# Shaping a minibinder against an EthD domain

Let's begin with the surface our binder covers. The target is an EthD domain-containing protein, and the site runs across helices, strands and loops, mixing aromatic and aliphatic side chains with charged ones. The binder, 79 residues long, meets it with its first and third helices. Every structure and binding outcome here is a computer prediction, not a measurement.

Here is the target: MSSSLYKICFIRRRPDLTEEQFYDYWRNVHAPKIAYWSKKHGIIGYTQIHTSSALRQPLTATPLPLAVMDFDGAVIWEIPSLEHFFNAFNDPYYLNVIAPDEDNFLDKSKEVATVTLGHFHNIVAGGEPLIDYSEAAEPSETK

And here is the starting binder: MTEEELVDAAEFIYIEVMERVHWLMRQGPQNRPESQEIIAKAKPILEGLMSQIDKDSENYERAQIVYNTLLGLEREVNS

This is the structural model for those sequences.
Amino acid sequence: MSSSLYKICFIRRRPDLTEEQFYDYWRNVHAPKIAYWSKKHGIIGYTQIHTSSALRQPLTATPLPLAVMDFDGAVIWEIPSLEHFFNAFNDPYYLNVIAPDEDNFLDKSKEVATVTLGHFHNIVAGGEPLIDYSEAAEPSETK
Amino acid sequence: MTEEELVDAAEFIYIEVMERVHWLMRQGPQNRPESQEIIAKAKPILEGLMSQIDKDSENYERAQIVYNTLLGLEREVNS
């Protein structure tokens, strides 16, 4: 049994938008266009992470040898398979409504794609362990 | 690579190519040569993935659908 897949995409705001304008559009205008199309295609999750400059500032203002990612947000998709995504992205609704709407708030001029794909394993959720913590096996007294 | 992994690779490559090409074309027709080049590079990659799948396999048909969808994108860009 394979776990579900996660696709993580990092995004940049259009330079003519403030952060407030960008996050408001993304959450309140763009996201509603995603919601029912996602349900139609069996997408398990669509999550926005708003990586505002204020949240990054403590690290970027500190003279430490730290690598801080310079993106304005991340999208986390949870999907059952890439085939579900293939079908979803070939839906005329995606092509005619969702994709063009990205031009209203995203800047894609700097990068072709900043994405990763991985299997999802949820260990703790809602503050609760999701795996069984069986008693630690006693160390073997024989070798 | 398993046949399922080959199909996954084809789907992942197509999705990323399609998103970039559609964005380029929405920015203007001056981006047609770049869009055409991206598609031209993707075609032999998908063909190579398909060649590793048994032609009698259900997975070959799945990969064929992806490849034919890429050809549709190419036709759209060239039109």

Each trial makes one or more swaps in the current lead, the best binder so far.

## Trial 1: Tyrosine in place of Glu11

We start on the binder's first helix, where Glu11 lies against the target's Leu82, Glu83 and Phe86. It hydrogen-bonds to the backbone of Glu83, with the two negative charges close together.

With tyrosine in place, the binder is predicted to outperform the starting design. The ring touches the same three residues, and the binder's Glu19 gains a salt bridge to the target's Lys7. Relief of charge repulsion and a larger nonpolar surface probably both help. This becomes the current lead.

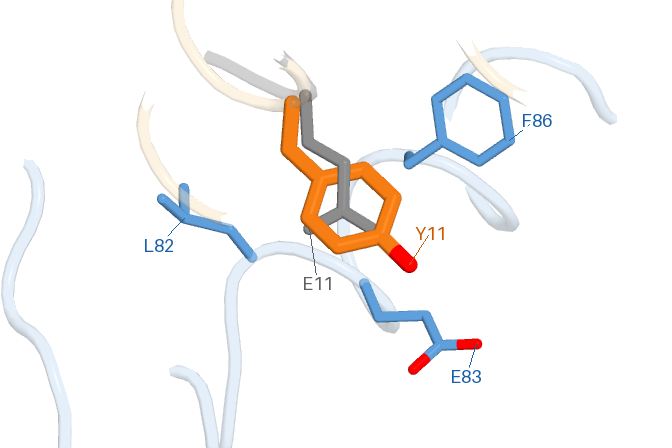
Tyrosine (orange) in place of Glu11 (gray), with the target's Leu82, Glu83 and Phe86 (blue). Throughout, dashed lines are the polar contacts of just the one model drawn; the description keeps to bonds found in a majority of the models.

## Trial 2: Glutamate in place of Asp8, phenylalanine of Tyr11, glycine of Glu16, arginine of Val66

Beside our new tyrosine, Asp8 touches the target's Leu82. Glu16 pairs with the target's Lys7 and touches its Val115, while Val66, on the third helix, meets its Phe86.

Under these swaps, predicted affinity drops sharply. Glu8 adds a hydrogen bond to the target's His119, but Phe11 loses its Glu83 contact and Gly16 has no steady partner. Glycine removes a salt bridge and may loosen the helix, though we cannot single it out.

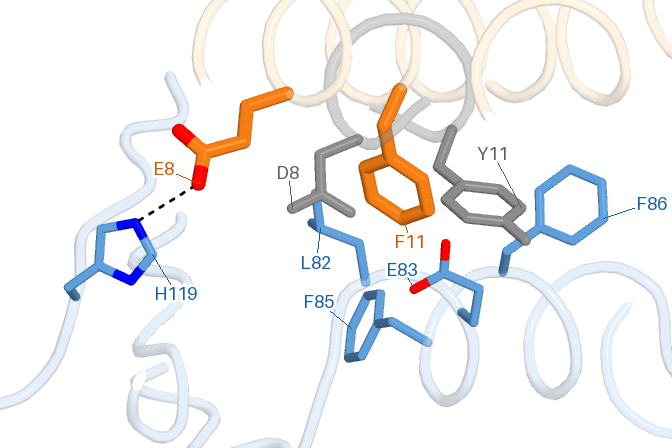
Phenylalanine in place of Tyr11 and glutamate in place of Asp8, with the target's Leu82, Glu83, Phe86 and His119.

## Trial 3: Isoleucine in place of Asp8, lysine of Tyr11

Both old residues rest on the target's Leu82, and Tyr11 also covers its Glu83 and Phe86.

Should we adopt this pair, the target is expected to be held far more weakly. Lys11 forms a salt bridge with the target's Glu83 but leaves its Phe86, as does the binder's Ile15. The binder's Glu19 also loses its polar links. One new charge pair apparently cannot repay those losses.

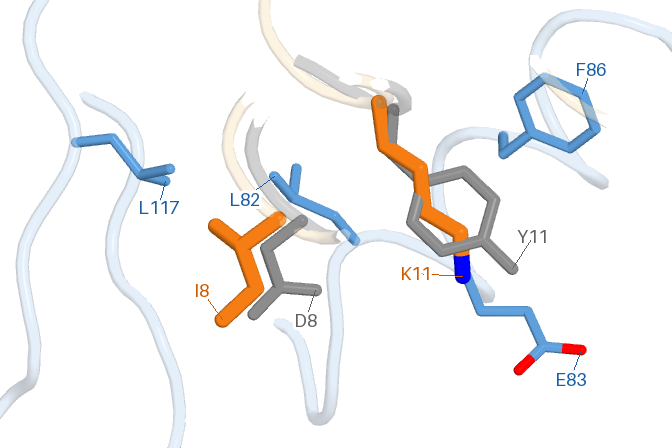
Lysine in place of Tyr11 and isoleucine in place of Asp8, with the target's Leu82, Glu83 and Phe86.

## Trial 4: Glutamine in place of Glu19, alanine of Arg20, glutamate of Ile65 and Gly72

Glu19 reaches the target's Lys7, Phe89 and Tyr94, and Arg20 hydrogen-bonds to its backbone at Lys108. On the third helix, Ile65 touches the target's Phe86, while Gly72 makes no steady contact.

This variant is predicted to associate more readily than the current lead. Gln19 keeps only the Tyr94 hydrogen bond, Glu65 stays on Phe86, and Glu72 remains out of contact. The binder's Ala20 and Trp23 now meet the target's Val112, so the smaller residue may let that loop settle closer. We carry all four forward without knowing which matters most.

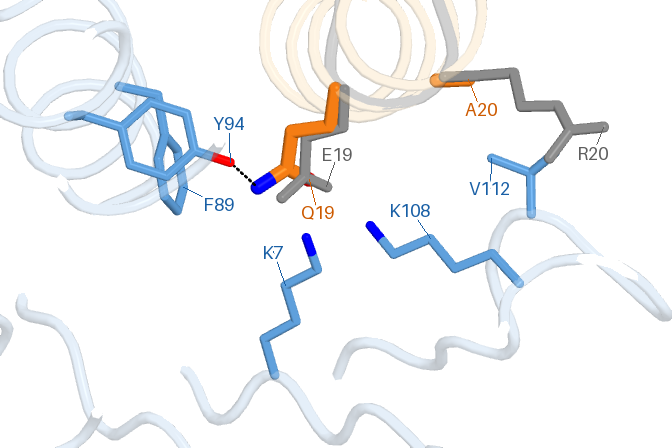
Glutamine in place of Glu19 and alanine in place of Arg20, with the target's Lys7, Tyr94, Lys108 and Val112.

## Trial 5: Alanine in place of Tyr11, phenylalanine of Tyr14

Both tyrosines lean on the target's Phe86, and Tyr14 also hydrogen-bonds to its Asn90.

Carrying these swaps, the binder is expected to attach much less firmly. Ala11 only grazes the target's Leu82. Phe14 stays on Phe86 but has no hydroxyl to offer Asn90. Either loss could be responsible.

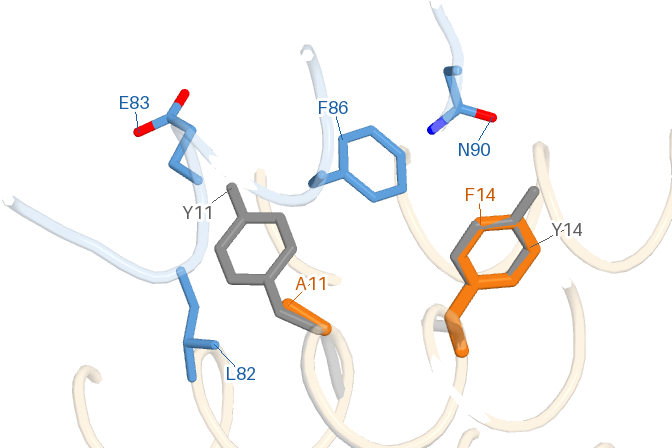
Alanine in place of Tyr11 and phenylalanine in place of Tyr14, with the target's Leu82, Phe86 and Asn90.

## Trial 6: Isoleucine in place of Tyr11, glutamine of Glu65

Tyr11 and Glu65 approach the target's Phe86 from different helices.

The computed affinity roughly equals that of the current lead, which we keep. Ile11 covers the target's Leu82 and Phe86, and Gln65 also touches that ring. This suggests that position 11 can manage without an aromatic side chain, given suitable nonpolar bulk.

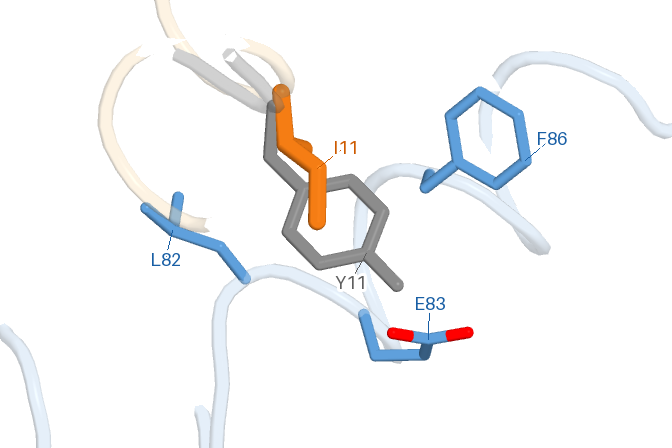
Isoleucine in place of Tyr11, with the target's Leu82, Glu83 and Phe86.

## Trial 7: Tyrosine in place of Asp8, leucine of Phe12

Early in the first helix, Asp8 touches the target's Leu82, and Phe12 its Leu117.

With both swaps in place, the binder outperforms the current lead in the prediction. Tyr8 spans the target's Leu5 and Leu82, and Leu12 its Leu82 and Leu117. The binder's Ile15 reaches Leu82 as well. The pair seems to fit this cluster of leucines more fully, and both go forward.

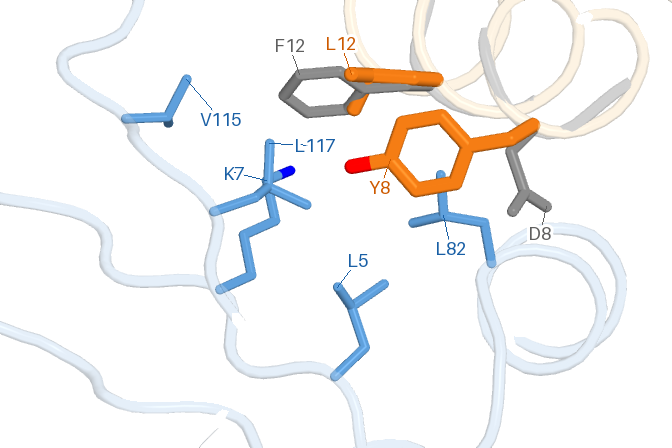
Leucine in place of Phe12 and tyrosine in place of Asp8, with the target's Leu5, Leu82 and Leu117.

## Trial 8: Aspartate in place of Tyr8, methionine of Tyr14, tyrosine of Ala20, glutamine of Thr69

Tyr8 covers two target leucines, and Tyr14 holds the target's Phe86 and Asn90. Ala20 now just brushes its Val112, and Thr69 touches its Phe86.

Under these swaps, modelled affinity falls steeply. Tyr20 meets Val112 and Gln69 reaches Asn90, but Asp8 loses the target's Leu5 and Met14 loses the hydrogen bond. The new contacts probably cannot replace what the two old tyrosines supply.

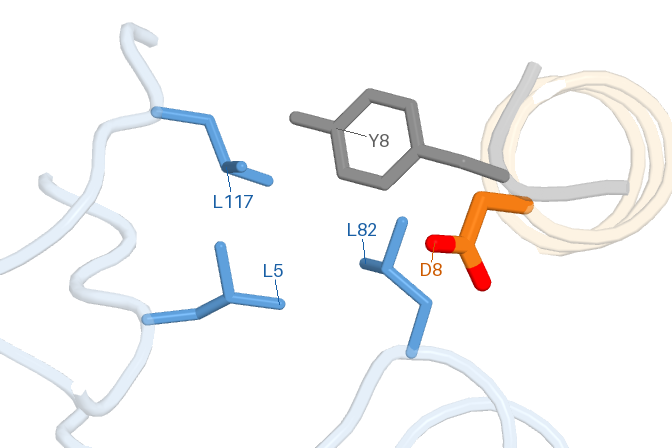
Aspartate in place of Tyr8, with the target's Leu5, Leu82 and Leu117.

## Trial 9: Valine in place of Tyr14

Now Tyr14 changes alone. Remember its partners, the target's Phe86 and Asn90.

Should valine be adopted, the predicted hold on the target is far weaker. Val14 scarcely reaches Phe86, the hydrogen bond disappears, and the binder's Met18 shifts off the target's Phe89. A short, branched side chain seems unable to do either of tyrosine's jobs.

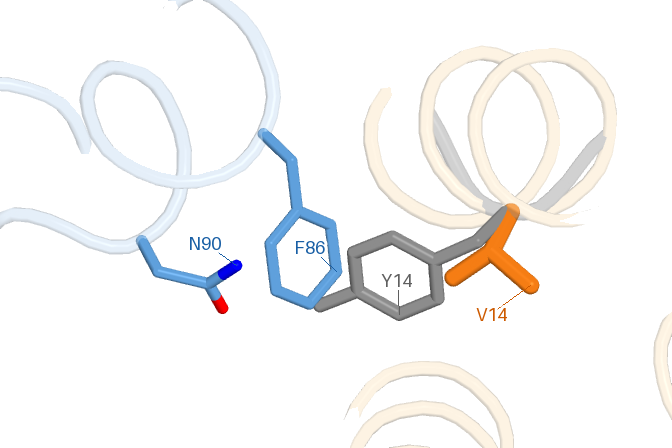
Valine in place of Tyr14, with the target's Phe86 and Asn90.

## Trial 10: Tyrosine in place of Arg26

Move to the far end of the first helix. Arg26 lies along the target's Ala99 and Pro100, hydrogen-bonds to the Ala99 backbone and forms a salt bridge with its Asp103.

The variant is predicted to associate much less readily than the current lead. Tyr26 touches Pro100 and Asp103 but makes neither polar link, which is the likely cost.

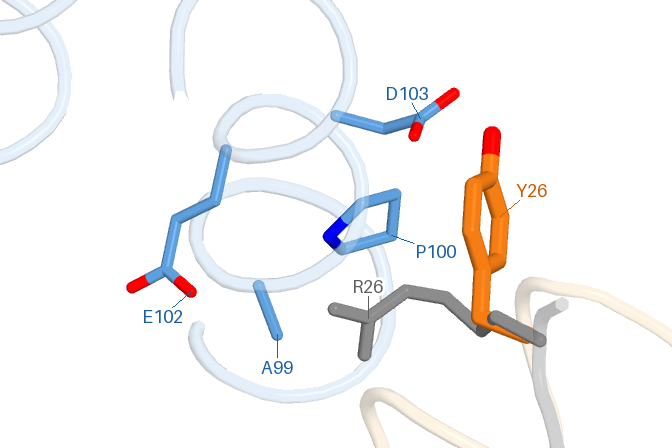
Tyrosine in place of Arg26, with the target's Ala99, Pro100 and Asp103.

## Trial 11: Aspartate in place of Tyr8, methionine of Tyr11 and Tyr14, proline of Gln19

The three tyrosines cover the target's surface around Leu82 and Phe86. Gln19 touches its Phe89 and hydrogen-bonds to its Tyr94.

Carrying this set, the binder is expected to attach far less firmly. Met11 preserves the old contacts, but the target's Leu5 is released and the hydrogen bonds to its Asn90 and Tyr94 vanish. Proline may also distort the helix.

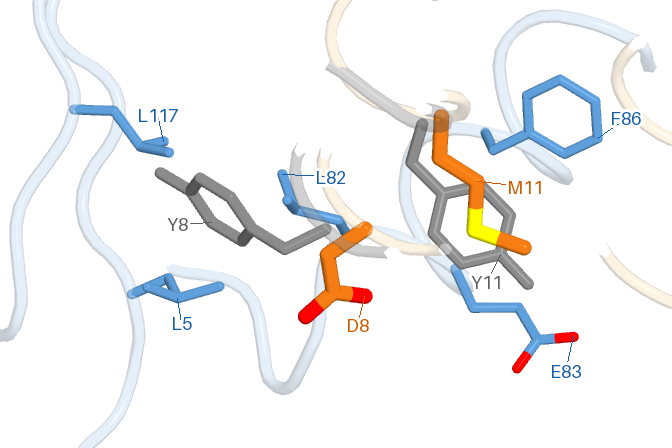
Methionine in place of Tyr11 and aspartate in place of Tyr8, with the target's Leu5, Leu82 and Phe86.

## Trial 12: Phenylalanine in place of Arg26

Arg26, you recall, links to the target's Asp103 and the backbone of its Ala99.

The predicted affinity conferred by phenylalanine trails far behind that of the current lead. Like tyrosine, it rests on the target's Pro100 and Asp103 with no polar bond. An uncharged ring appears a poor partner for that carboxylate.

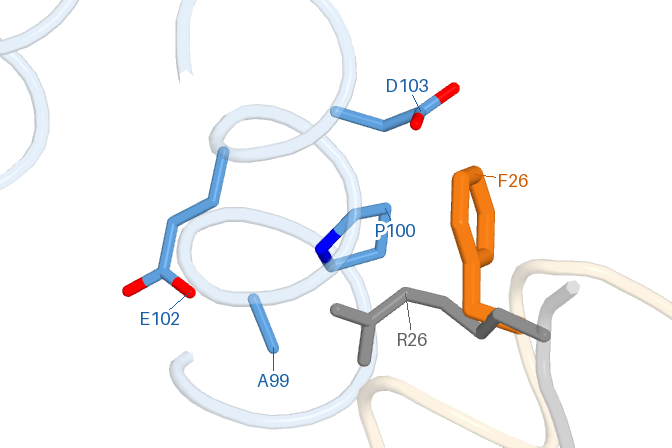
Phenylalanine in place of Arg26, with the target's Ala99, Pro100 and Asp103.

## Trial 13: Proline in place of Tyr11, tyrosine of Arg26

These positions lie far apart, Tyr11 by the target's Leu82 and Phe86, and Arg26 by its Asp103.

With both swaps in place, the binder is predicted to underperform the current lead badly. No reliable bound arrangement emerges, so we cannot read contacts. Plausibly, a helix-breaking proline compounds the loss of arginine.

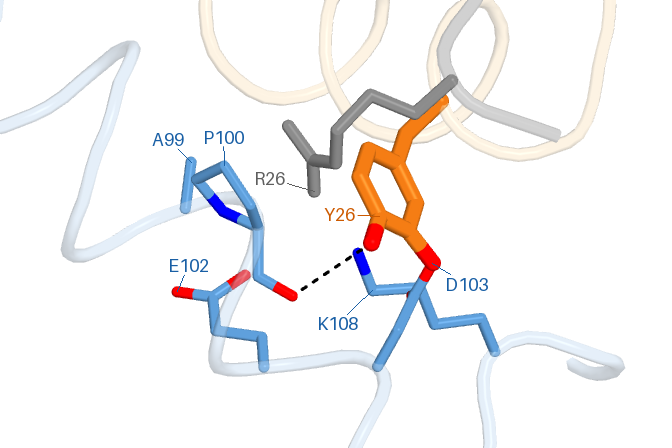
Tyrosine in place of Arg26, with the target's Ala99, Pro100, Asp103 and Lys108.

## Trial 14: Aspartate in place of Gln19, lysine of Arg32 and Ala40, isoleucine of Glu65

Gln19 meets the target's Phe89 and Tyr94, and Glu65 its Phe86. Arg32 and Ala40, on the second helix, have no lasting target contact.

Under these swaps, computed affinity goes down a long way. Asp19 keeps the Tyr94 hydrogen bond but loses Phe89. Ile65 touches Phe86, the binder's Val66 slips off it, and the lysines stay clear. A shorter, charged residue beside aromatic rings may be unfavorable, but the contacts don't fully explain so large a fall.

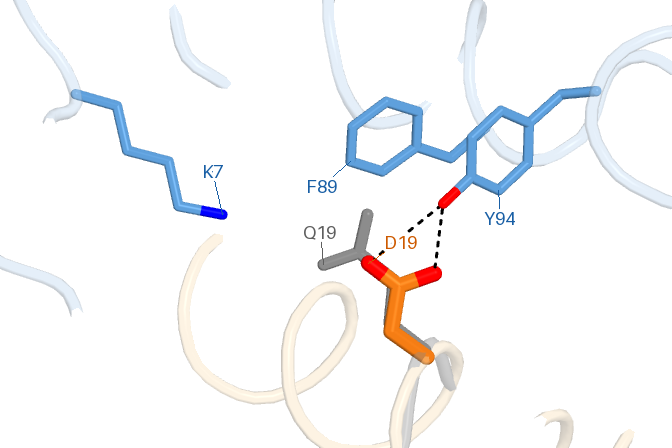
Aspartate in place of Gln19, with the target's Lys7, Phe89 and Tyr94.

## Trial 15: Isoleucine in place of Arg26

Besides its polar links, Arg26 lays its side chain against the target's Ala99 and Pro100.

Should we adopt isoleucine, the target is expected to be held more weakly, though the loss is smaller than with either ring. Ile26 lacks both polar links but touches the target's Ala99, Pro100 and Asp103. Keeping Ala99 may soften the penalty.

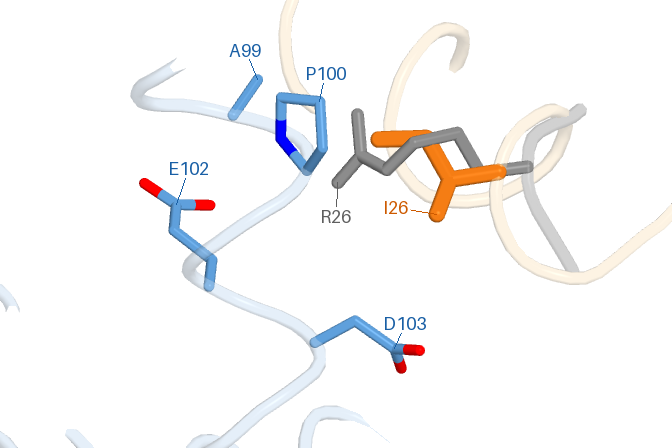
Isoleucine in place of Arg26, with the target's Ala99, Pro100 and Asp103.

## Trial 16: Asparagine in place of Tyr14, glycine of Met18, leucine of Arg26, lysine of Arg62

Tyr14 bonds to the target's Asn90, and Met18 touches its Phe89. Arg26 and Arg62 pair with its Asp103 and Glu83, respectively.

This variant is modelled as associating far less readily. Lys62 preserves its salt bridge, but Asn14 loses the hydrogen bond, Gly18 loses contact, and Leu26 keeps only the target's Pro100. The damage is probably shared.

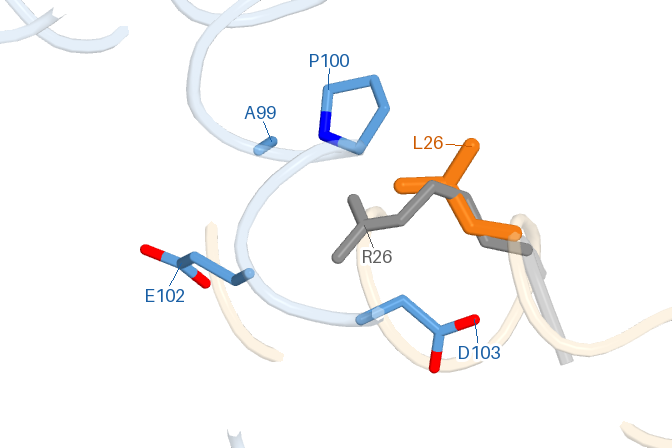
Leucine in place of Arg26, with the target's Ala99, Pro100 and Asp103.

## Trial 17: Methionine in place of Tyr8, asparagine of Tyr11, glutamine of Tyr14, phenylalanine of Arg26

Together, the old residues span the site, from the target's Leu5 past Phe86 to Asp103.

Carrying these swaps, the binder is predicted to attach much less firmly, and its placement is too uncertain to describe. Removing three rings and a salt bridge likely leaves too little to position the helix.

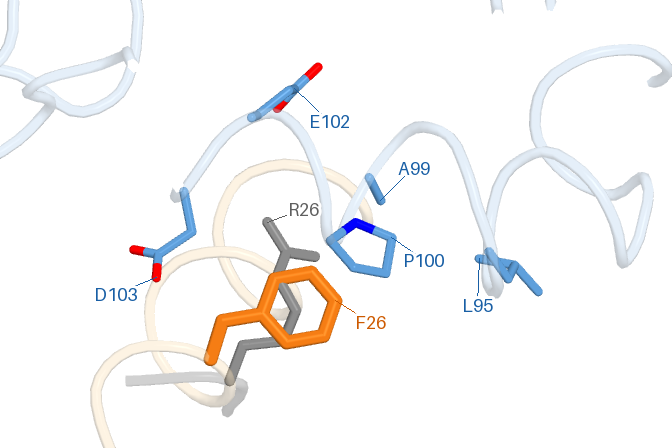
Phenylalanine in place of Arg26, with the target's Leu95, Ala99, Pro100 and Asp103.

## What this target wants

The best design is the lead from trial 7, predicted to bind far better than the start. It carries Tyr8, Tyr11, Leu12, Gln19, Ala20, Glu65 and Glu72.

Here is its sequence: MTEEELVYAAYLIYIEVMQAVHWLMRQGPQNRPESQEIIAKAKPILEGLMSQIDKDSENYERAQEVYNTLLELEREVNS

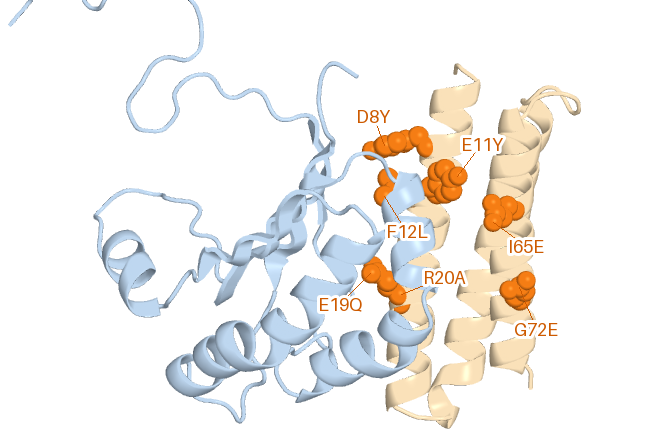
The final complex, with the target pale blue, the binder pale orange and side chains that differ from the start as orange spheres.

So what do the predictions favor? They favor a first helix that brings nonpolar bulk to the target's leucine cluster and Phe86: tyrosine at binder position 8 together with leucine at 12, and tyrosine, or perhaps isoleucine, at 11. Single swaps make the clearest case for keeping Tyr14, which combines packing with a hydrogen bond to the target's Asn90, and Arg26, which engages its Asp103 and Ala99 backbone.

The remaining positions are less directly tested. The binder's Ile15, Met18 and Gln19 cover the target's Phe89, with Gln19 also bonding to its Tyr94. Glu16 and Arg62 supply salt bridges from the binder, and its positions 65, 66 and 69 close around the target's Phe86.

The predictions argue against a negative charge at binder position 11, a small side chain at 14 and an uncharged hydrophobic residue at 26. Glycine and proline in the first helix also look risky, although they appear only alongside other swaps.